User: What surface does this minibinder cover on its target, a cytoplasmic protein or possibly one domain of it?

Target: MQTFLPYADFEKTAKCLDWRRLGNQRVEAMLIIKNLEGERDSWYHHPAVQMWRGYIDALKLYFNVISKEWEHRGFEHNLGYYDVDSEQMEFPPWLGDELFHKSHKSNLLRKDPDFYSQYGWDVPADLDYVWPIEQNR

Starting binder: QKELTFNEIIDIEDEILDLANGAKKMTDEDFVRFQSLASEFPSEALIDAYELLRALAKSGKHSKSDPQLEAMIAFAKELIEQQ

A model of the two together, with the target as the first chain:
Amino acid sequence: MQTFLPYADFEKTAKCLDWRRLGNQRVEAMLIIKNLEGERDSWYHHPAVQMWRGYIDALKLYFNVISKEWEHRGFEHNLGYYDVDSEQMEFPPWLGDELFHKSHKSNLLRKDPDFYSQYGWDVPADLDYVWPIEQNR
Amino acid sequence: QKELTFNEIIDIEDEILDLANGAKKMTDEDFVRFQSLASEFPSEALIDAYELLRALAKSGKHSKSDPQLEAMIAFAKELIEQQ
């Protein structure tokens, strides 16, 4: 499970993803939300779940933005939408960290260099995923 | 067996979703690759893969009865039940 964030802005992220990443992110974000809501006992160790712990409403917003872009591209969306209060929205402290977002751009370039080269990201395609949890011990 | 890192698990999960999310045909070789990948997962990752595949089947994929996706779901479920 992974929530791709080449940009801190969720709409900009959704608009830049290839169709496979965009479609998969709806599914992956929903499963992370389910794990954060206590639906699974062993899944809370997953690194992608840990980084959103305490910020479930921000992740629900991410899911809604990704899913809206999916439908805007003409694809069917059967997973619904979350009701979120954007006025009380609290965002994770790692959102906007340049090294974090650079590592996501790097991973996207590695997965589909022909598609992601169009954005002119000046990053190598072999960086490790940056995990904010290890820094936040 | 060799213990997988969480980055390795994420990359395998993403490959599984790409195999299942391809609206094109999945080959017999692709299904064998899925079986090999799923068999290497620890129990947590295998349950993750199973839930990802089930959620993908509901997500508005253009084919409602994709026999390859149903076969992948059934195989993952069988492996989980053996644990």
């Amino acid at each position: 499970m992974q929530t791709f964030l080449p940009y801190a802005d969720f709409e900009k992220t959704a608009k830049c993803l290839d169709w496979r990443r965009l479609g998969n992110q709806r599914v992956e974000a929903m499963l992370i939300i389910k794990n954060l809501e206590g639906e699974r006992d062993s899944w809370y160790h997953h690194p992608a779940v840990q980084m959103w712990r305490g910020y479930i409403d921000a992740l629900k917003l991410y899911f809604n933005v990704i899913s809206k872009e999916w439908e805007h591209r003409g694809f069917e969306h059967n997973l619904g939408y979350y009701d979120v209060d954007s006025e009380q929205m609290e965002f994770p402290p790692w959102l906007g960290d340049e090294l974090f977002h650079k590592s996501h751009k790097s991973n996207l370039l590695r997965k589909d260099p022909d598609f992601y080269s169009q954005y002119g990201w000046d990053v190598p395609a072999d960086l490790d995923y940056v995990w904010p949890i290890e820094q936040n011990r | 067996q060799k213990e997988l890192t969480f980055n390795e698990i994420i990359d395998i999960e993403d490959e599984i979703l790409d195999l299942a999310n391809g609206a094109k045909k999945m080959t017999d070789e692709d299904f064998v690759r899925f079986q090999s990948l799923a068999s290497e997962f620890p129990s947590e990752a295998l349950i993750d893969a199973y839930e990802l595949l089930r959620a993908l089947a509901k997500s508005g994929k253009h084919s409602k009865s994709d026999p390859q996706l149903e076969a992948m779901i059934a195989f993952a479920k069988e492996l989980i039940e053996q644990q």

Expert: It covers a largely helical face and the adjoining loops, where charged side chains lie among hydrophobic ones. The binder meets them with its first and third helices. All structures and binding effects here are computed, not measured in a laboratory.

User: Round one is Glu13Ala, in the first helix. The glutamate hydrogen-bonds to the backbone of target Met1 and lies near the like-charged target Glu28. Is the variant a predicted upgrade or downgrade for binding?

Expert: A downgrade, with no reliable placement on the target. The hydrogen bond may be worth more than relief from repulsion. The starting design remains the running best, on which each new swap is made.

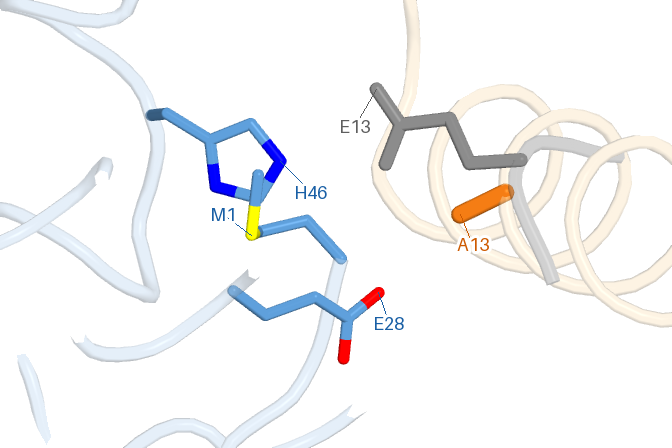
Glu13Ala is shown near target Met1, Glu28 and His46, with the old side chain gray, the new one orange and target residues blue. The close-ups each come from a single predicted structure, whose polar contacts are dashed; some don't hold up in repeat predictions, and the text doesn't count them.

User: In the third helix, Glu44 touches target Ser42, and Leu52 rests against target Met1, Glu28 and Leu31. Is Glu44Arg + Leu52Tyr a weaker or stronger partner?

Expert: Weaker, the prediction suggests, and its position is uncertain. Tyrosine may crowd the interface, but either swap could be responsible.

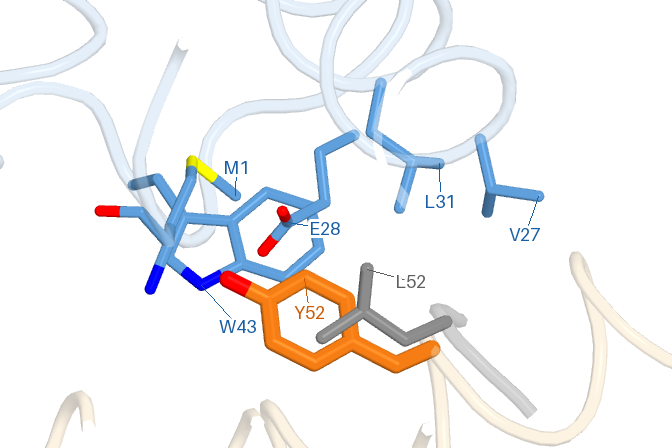
Leu52Tyr is shown with target Met1, Val27, Glu28, Leu31 and Trp43.

User: Asp18, in the first helix, forms a salt bridge with target Arg21. Asp48, in the third, touches target Met1 and Trp43. Is Asp18Met + Asp48Ala a gain or a loss?

Expert: A predicted loss, without a dependable bound structure. Two interface acids disappear together, so their effects cannot be separated.

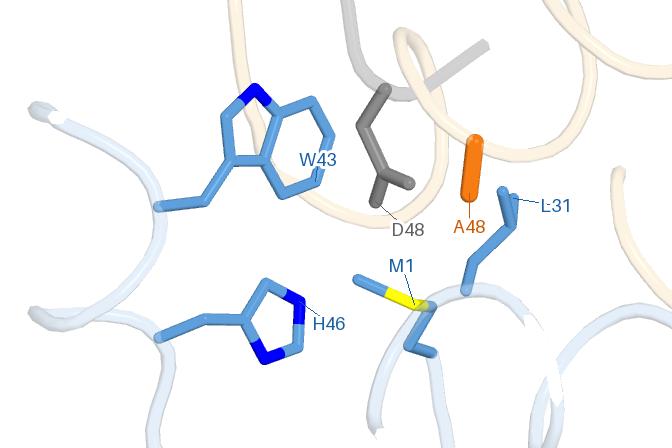
Asp48Ala is overlaid on the earlier pose, near target Met1 and Trp43.

User: Glu13Val + Leu56Ala replaces the glutamate bonded to target Met1 and a third-helix leucine that grazes target Val27. Is binding preserved, improved or reduced?

Expert: Reduced in the model, with no clear docking. Losing the Glu13 hydrogen bond would fit round one too, though Leu56Ala may contribute.

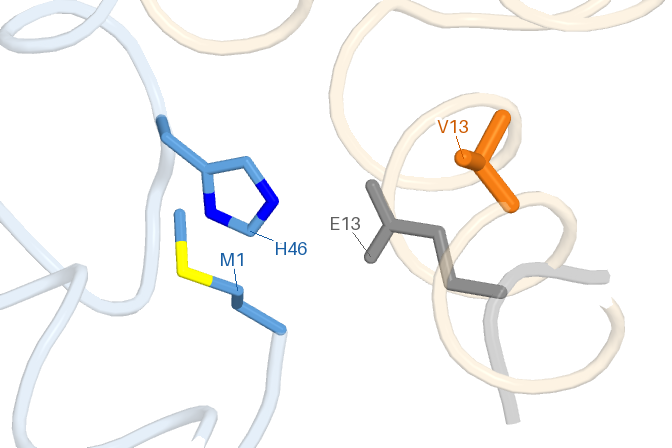
Glu13Val is overlaid on the earlier pose, near target Met1 and His46.

User: Is Asp48Val alone, at the contact with target Met1 and Trp43, an upgrade or a downgrade?

Expert: A computed downgrade, leaving the contacts uncertain. Despite its hydrophobic neighbours, this position may need a polar or charged group.

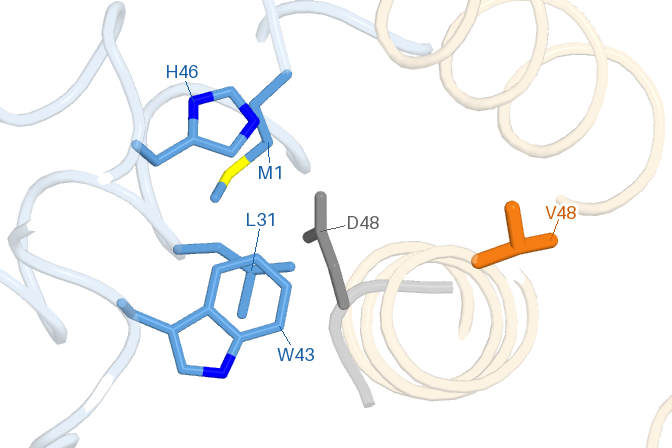
Asp48Val is overlaid on the earlier pose, beside target Met1, Leu31 and Trp43.

User: Asp48Ile + Gly60Asn changes that aspartate and a loop glycine that brushes target Glu76 and Asn78. A weaker or stronger partner?

Expert: Predicted to be weaker, with no settled placement. Isoleucine may share valine's problem, although the loop swap clouds the comparison.

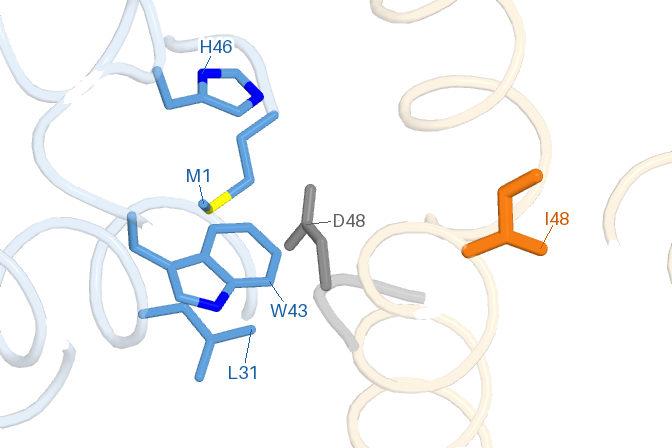
Asp48Ile is overlaid on the earlier pose, beside target Met1, Trp43 and His46.

User: Leu52Glu replaces the leucine lying against target Met1, Glu28 and Leu31. Would you call it a gain or a loss?

Expert: Seemingly a loss, and the predicted arrangement is unreliable. An acid here probably sacrifices hydrophobic packing while repelling target Glu28.

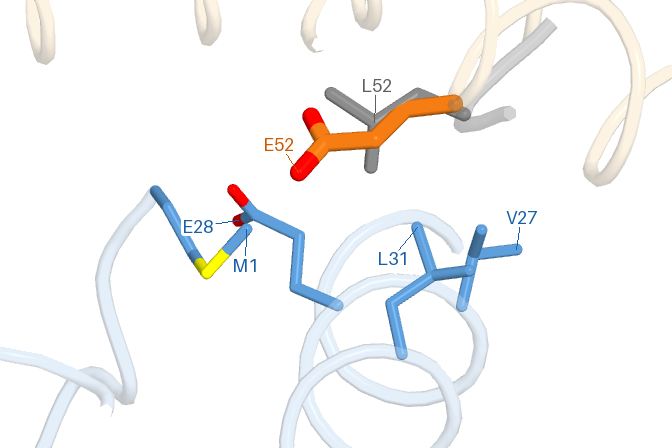
Leu52Glu is shown with target Met1, Val27, Glu28 and Leu31.

User: Asp48Phe puts a ring where aspartate meets target Met1 and Trp43. Is binding preserved, improved or reduced?

Expert: Reduced, by prediction, and no convincing complex emerges. Aromatic bulk apparently cannot stand in for the acid.

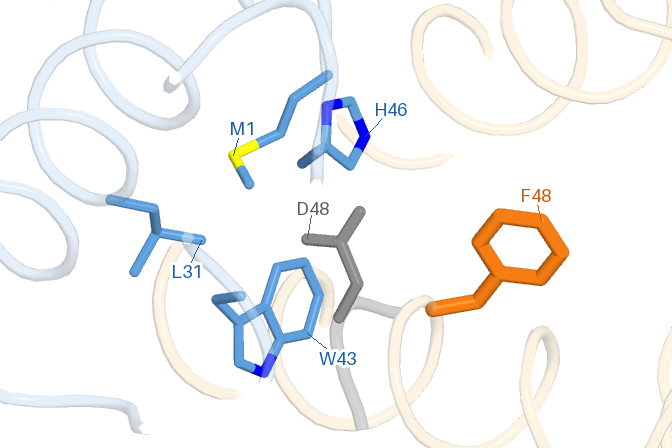
Asp48Phe is overlaid on the earlier pose, near target Met1, Leu31 and Trp43.

User: Asp48Gly removes that same side chain entirely. Upgrade or downgrade?

Expert: A predicted downgrade, again without a trustworthy structure. Glycine can destabilize a helix, but small and large replacements both suffer, which suggests that the missing carboxylate is the common cause.

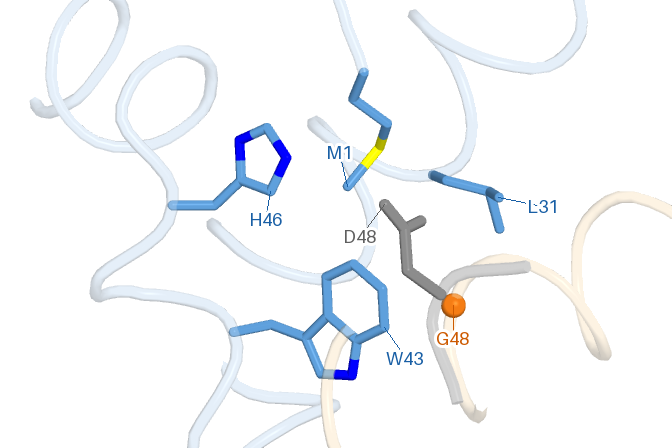
Asp48Gly is overlaid on the earlier pose, near target Met1, Trp43 and His46.

User: In the first helix, Phe6 lies against target Pro47 and Ile10 against target Trp131. Is Phe6Tyr + Ile10Val a weaker or stronger partner?

Expert: Far stronger in the prediction, and it becomes the running best. Tyr6 keeps target Pro47 and adds Tyr44, His46, Trp131, Gln135 and Arg137. Val10 meets target Gln2, Tyr129 and Trp131. Farther away, binder Ala23 reaches target Trp19, and binder Ser59 bonds to target Asn78, backbone to backbone. The hydroxyl may suit this partly polar patch while the smaller valine lets the helix settle, but neither swap can be credited alone.

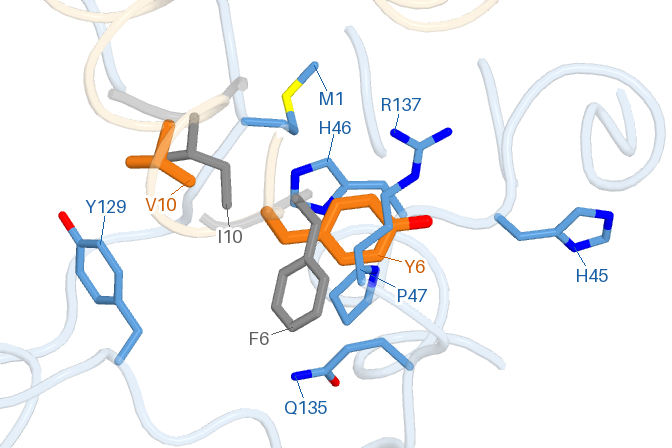
Phe6Tyr + Ile10Val is shown with target His46, Pro47, Tyr129, Gln135 and Arg137.

User: On that design, Ala55Leu enlarges a third-helix residue touching target Val27. Is it a gain or a loss?

Expert: A computed gain, and it is carried forward. Leu55 contacts both Val27 and Met30 of the target, probably covering hydrophobic surface that alanine cannot reach.

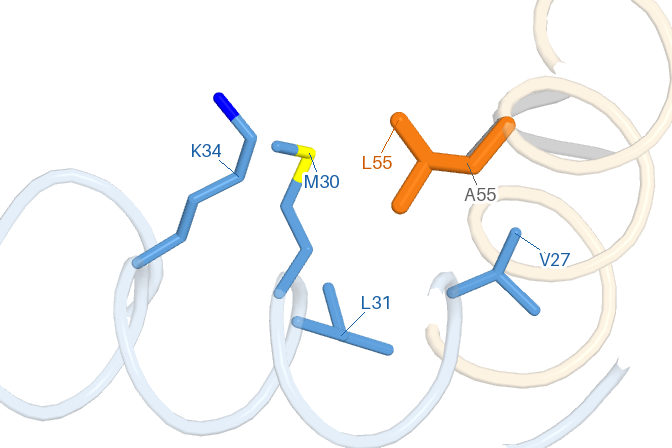
Ala55Leu is shown with target Val27, Met30, Leu31 and Lys34.

User: Binder Asp18 now touches target Arg20, pairs with Arg21 and hydrogen-bonds to Asn24. Is binding preserved, improved or reduced following Asp18Asn?

Expert: Improved in the model, so Asn18 joins the running best. It hydrogen-bonds to target Arg21 and Asn24, while binder Asp14 takes up a salt bridge to Arg21. Binder Glu13 and Asp14 no longer lie close to target Glu28, and binder Asp48 and Leu52 gain contact with target Met1. This wider adjustment may explain the benefit.

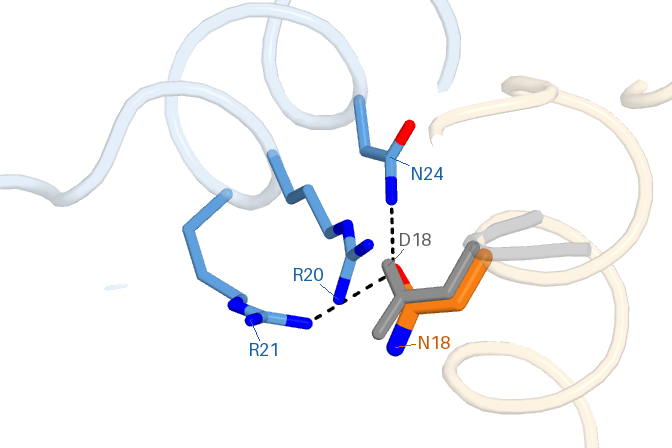
Asp18Asn is shown with target Arg20, Arg21 and Asn24.

User: Asp11, in the first helix, forms salt bridges with target Arg110 and Lys111. Is Asp11Ala an upgrade or a downgrade?

Expert: A large predicted downgrade. Alanine makes no lasting contact, binder Thr5 and Tyr6 lose target Arg137, and Tyr6 also loses target His46. A new hydrogen bond from binder Glu13 to that histidine does not compensate. The salt bridges probably anchor this end of the helix.

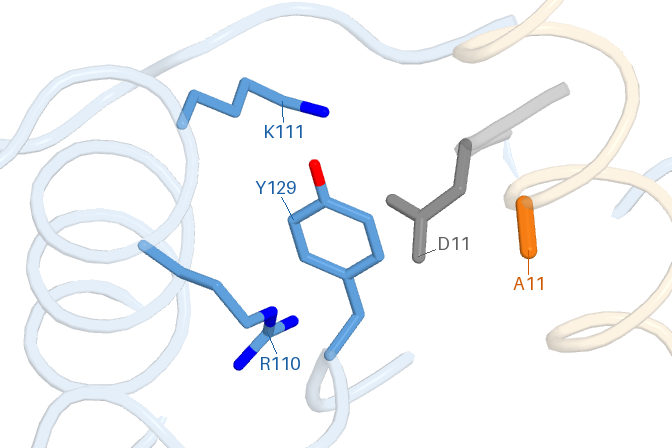
Asp11Ala is shown with target Arg110, Lys111 and Tyr129.

User: Asn18Arg replaces the asparagine bonded to target Arg21 and Asn24. Is the variant a weaker or stronger partner?

Expert: Much weaker, as modelled. Arg18 only leans on target Arg20, and both hydrogen bonds vanish. Binder Asp48 also loses a bond to target Tyr44, and Leu52 its contact with target Met1. A long, positive side chain likely fits poorly beside two arginines.

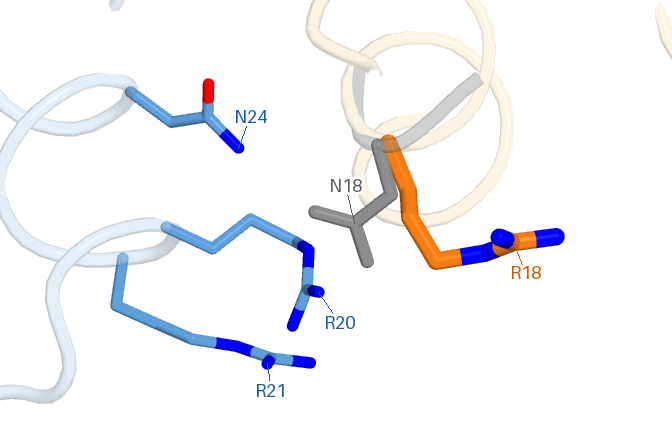
Asn18Arg is shown with target Arg20, Arg21 and Asn24.

User: In the running best, Asp48 touches target Met1, forms a salt bridge with Arg40 and hydrogen-bonds to Tyr44. Is Asp48Asn a gain or a loss?

Expert: A predicted loss. Asn48 only skims target Met1, Leu31 and Trp43. Elsewhere the binder gains contacts with target Trp19 and Arg20 but loses others with Arg137 and Met1. Asparagine is nearly the size of aspartate, so the charge seems to matter, consistent with the earlier swaps here.

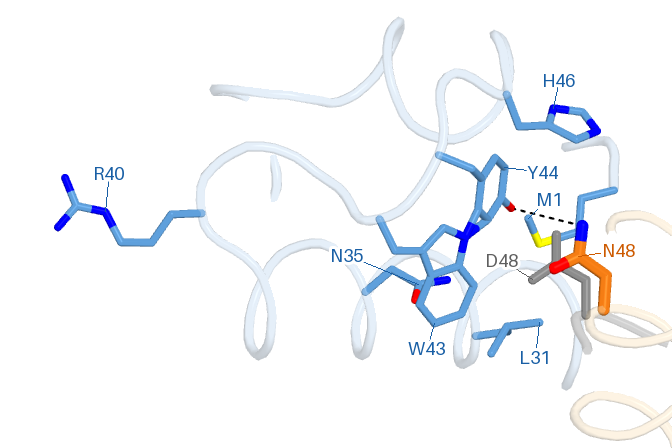
Asp48Asn is shown with target Met1, Leu31, Arg40, Trp43 and Tyr44.

User: Asn18Asp + Gly22Glu changes the asparagine bonded to target Arg21 and Asn24, plus a first-helix glycine with no stable contact. Is binding preserved, improved or reduced?

Expert: Improved, by prediction, and both swaps enter the running best. Asp18 forms a salt bridge with target Arg21, and Glu22 with target Arg20. Binder Glu13 and Asp14 are again near target Glu28, and binder Leu17 and Leu52 lose a little packing. Since Asp18 without Glu22 fares worse than Asn18, the new glutamate probably supplies the gain.

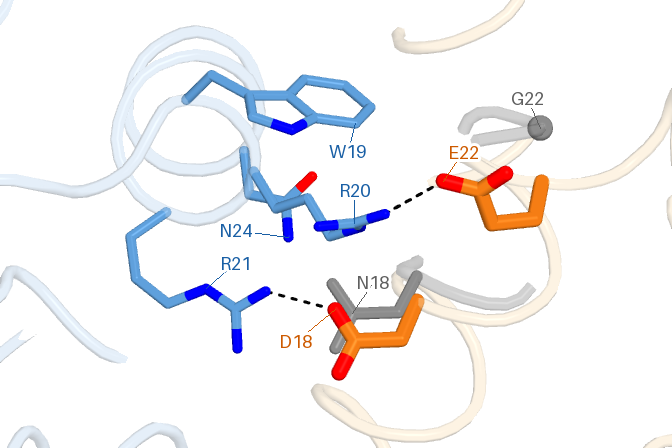
Asn18Asp + Gly22Glu is shown with target Trp19, Arg20, Arg21 and Asn24.

User: Lys64Glu + Glu78Ser alters a binder loop and the fourth helix, at positions with no persistent target contact. Upgrade or downgrade?

Expert: Neither; a sideways move in the prediction, and the swaps are not kept. The new residues also stay off the target, which probably explains it.

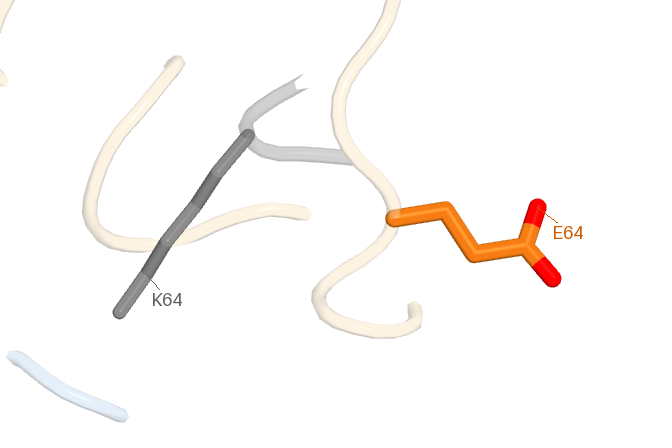
Lys64Glu is shown with the old binder overlaid on the new pose and no target residue near enough to draw.

User: Glu40, in the binder's second helix, has no regular contact with the target. Is Glu40Gln a weaker or stronger partner?

Expert: Apparently neither, as computed, so the running best stands. Gln40 remains outside the interface. The backbone of binder Leu4 gains a hydrogen bond to target Arg137, without evident benefit.

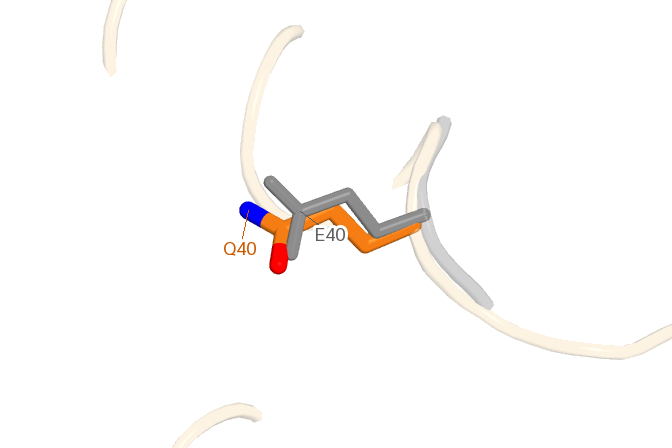
Glu40Gln is shown with no target residue near enough to draw.

User: Binder Asp48 now touches target Met1 and Leu31 and bonds with Arg40 and Tyr44. Glu51, a helical turn along, rests on target Leu31. Is Asp48Asn + Glu51Ser a gain or a loss?

Expert: A loss, according to the model. Ser51 still touches target Leu31, but Asn48 meets only target Trp43, and binder Asp11 loses a hydrogen bond to target Tyr129. The missing charge at position 48 is a likely cause, given Asp48Asn alone, though serine's share is unknown.

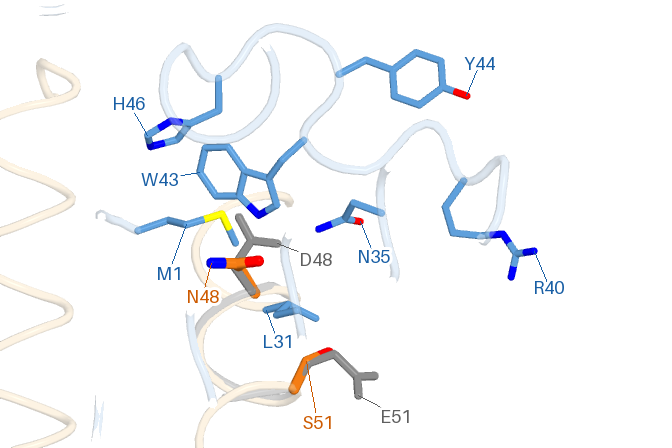
Asp48Asn + Glu51Ser is shown with target Met1, Leu31, Arg40, Trp43 and Tyr44.

User: Which design comes out best overall?

Expert: The one carrying Phe6Tyr + Ile10Val + Gly22Glu + Ala55Leu, with position 18 back at aspartate. It is predicted to bind far better than the start, through a confidently modelled interface.

Its sequence: QKELTYNEIVDIEDEILDLANEAKKMTDEDFVRFQSLASEFPSEALIDAYELLRLLAKSGKHSKSDPQLEAMIAFAKELIEQQ

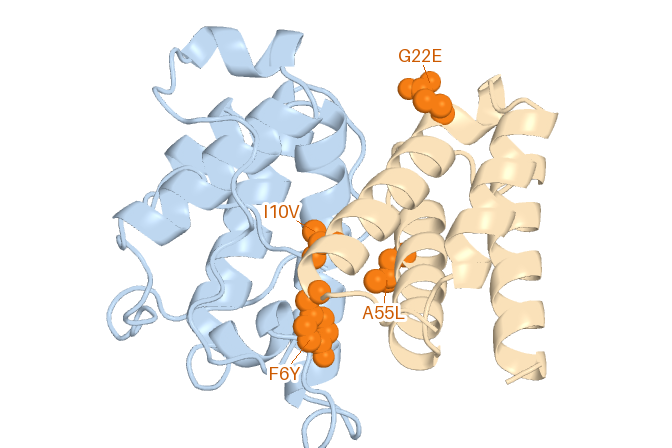
The whole complex is shown with the target pale blue, the binder pale orange and the side chains that differ from the start as orange spheres.

User: What does this target want from a binder?

Expert: The predictions favor acids along the first helix, facing the target's basic residues: Asp11 for target Arg110 and Lys111, Asp14 for target Arg21 and Lys111, and Glu22 for target Arg20. Binder position 18 accepts aspartate or asparagine. Near the start of that helix, Tyr6 and Val10 are favored as a pair, against target His46, Pro47, Tyr129 and Trp131.

On the third helix, they favor Asp48 facing target Arg40 and Tyr44, with leucines at 52 and 55 over the patch formed by target Val27, Met30 and Leu31.

They argue against removing the binder's acids at 11, 13 or 48, placing arginine at 18, or putting an acid at 52. The swaps tried away from the interface make little predicted difference.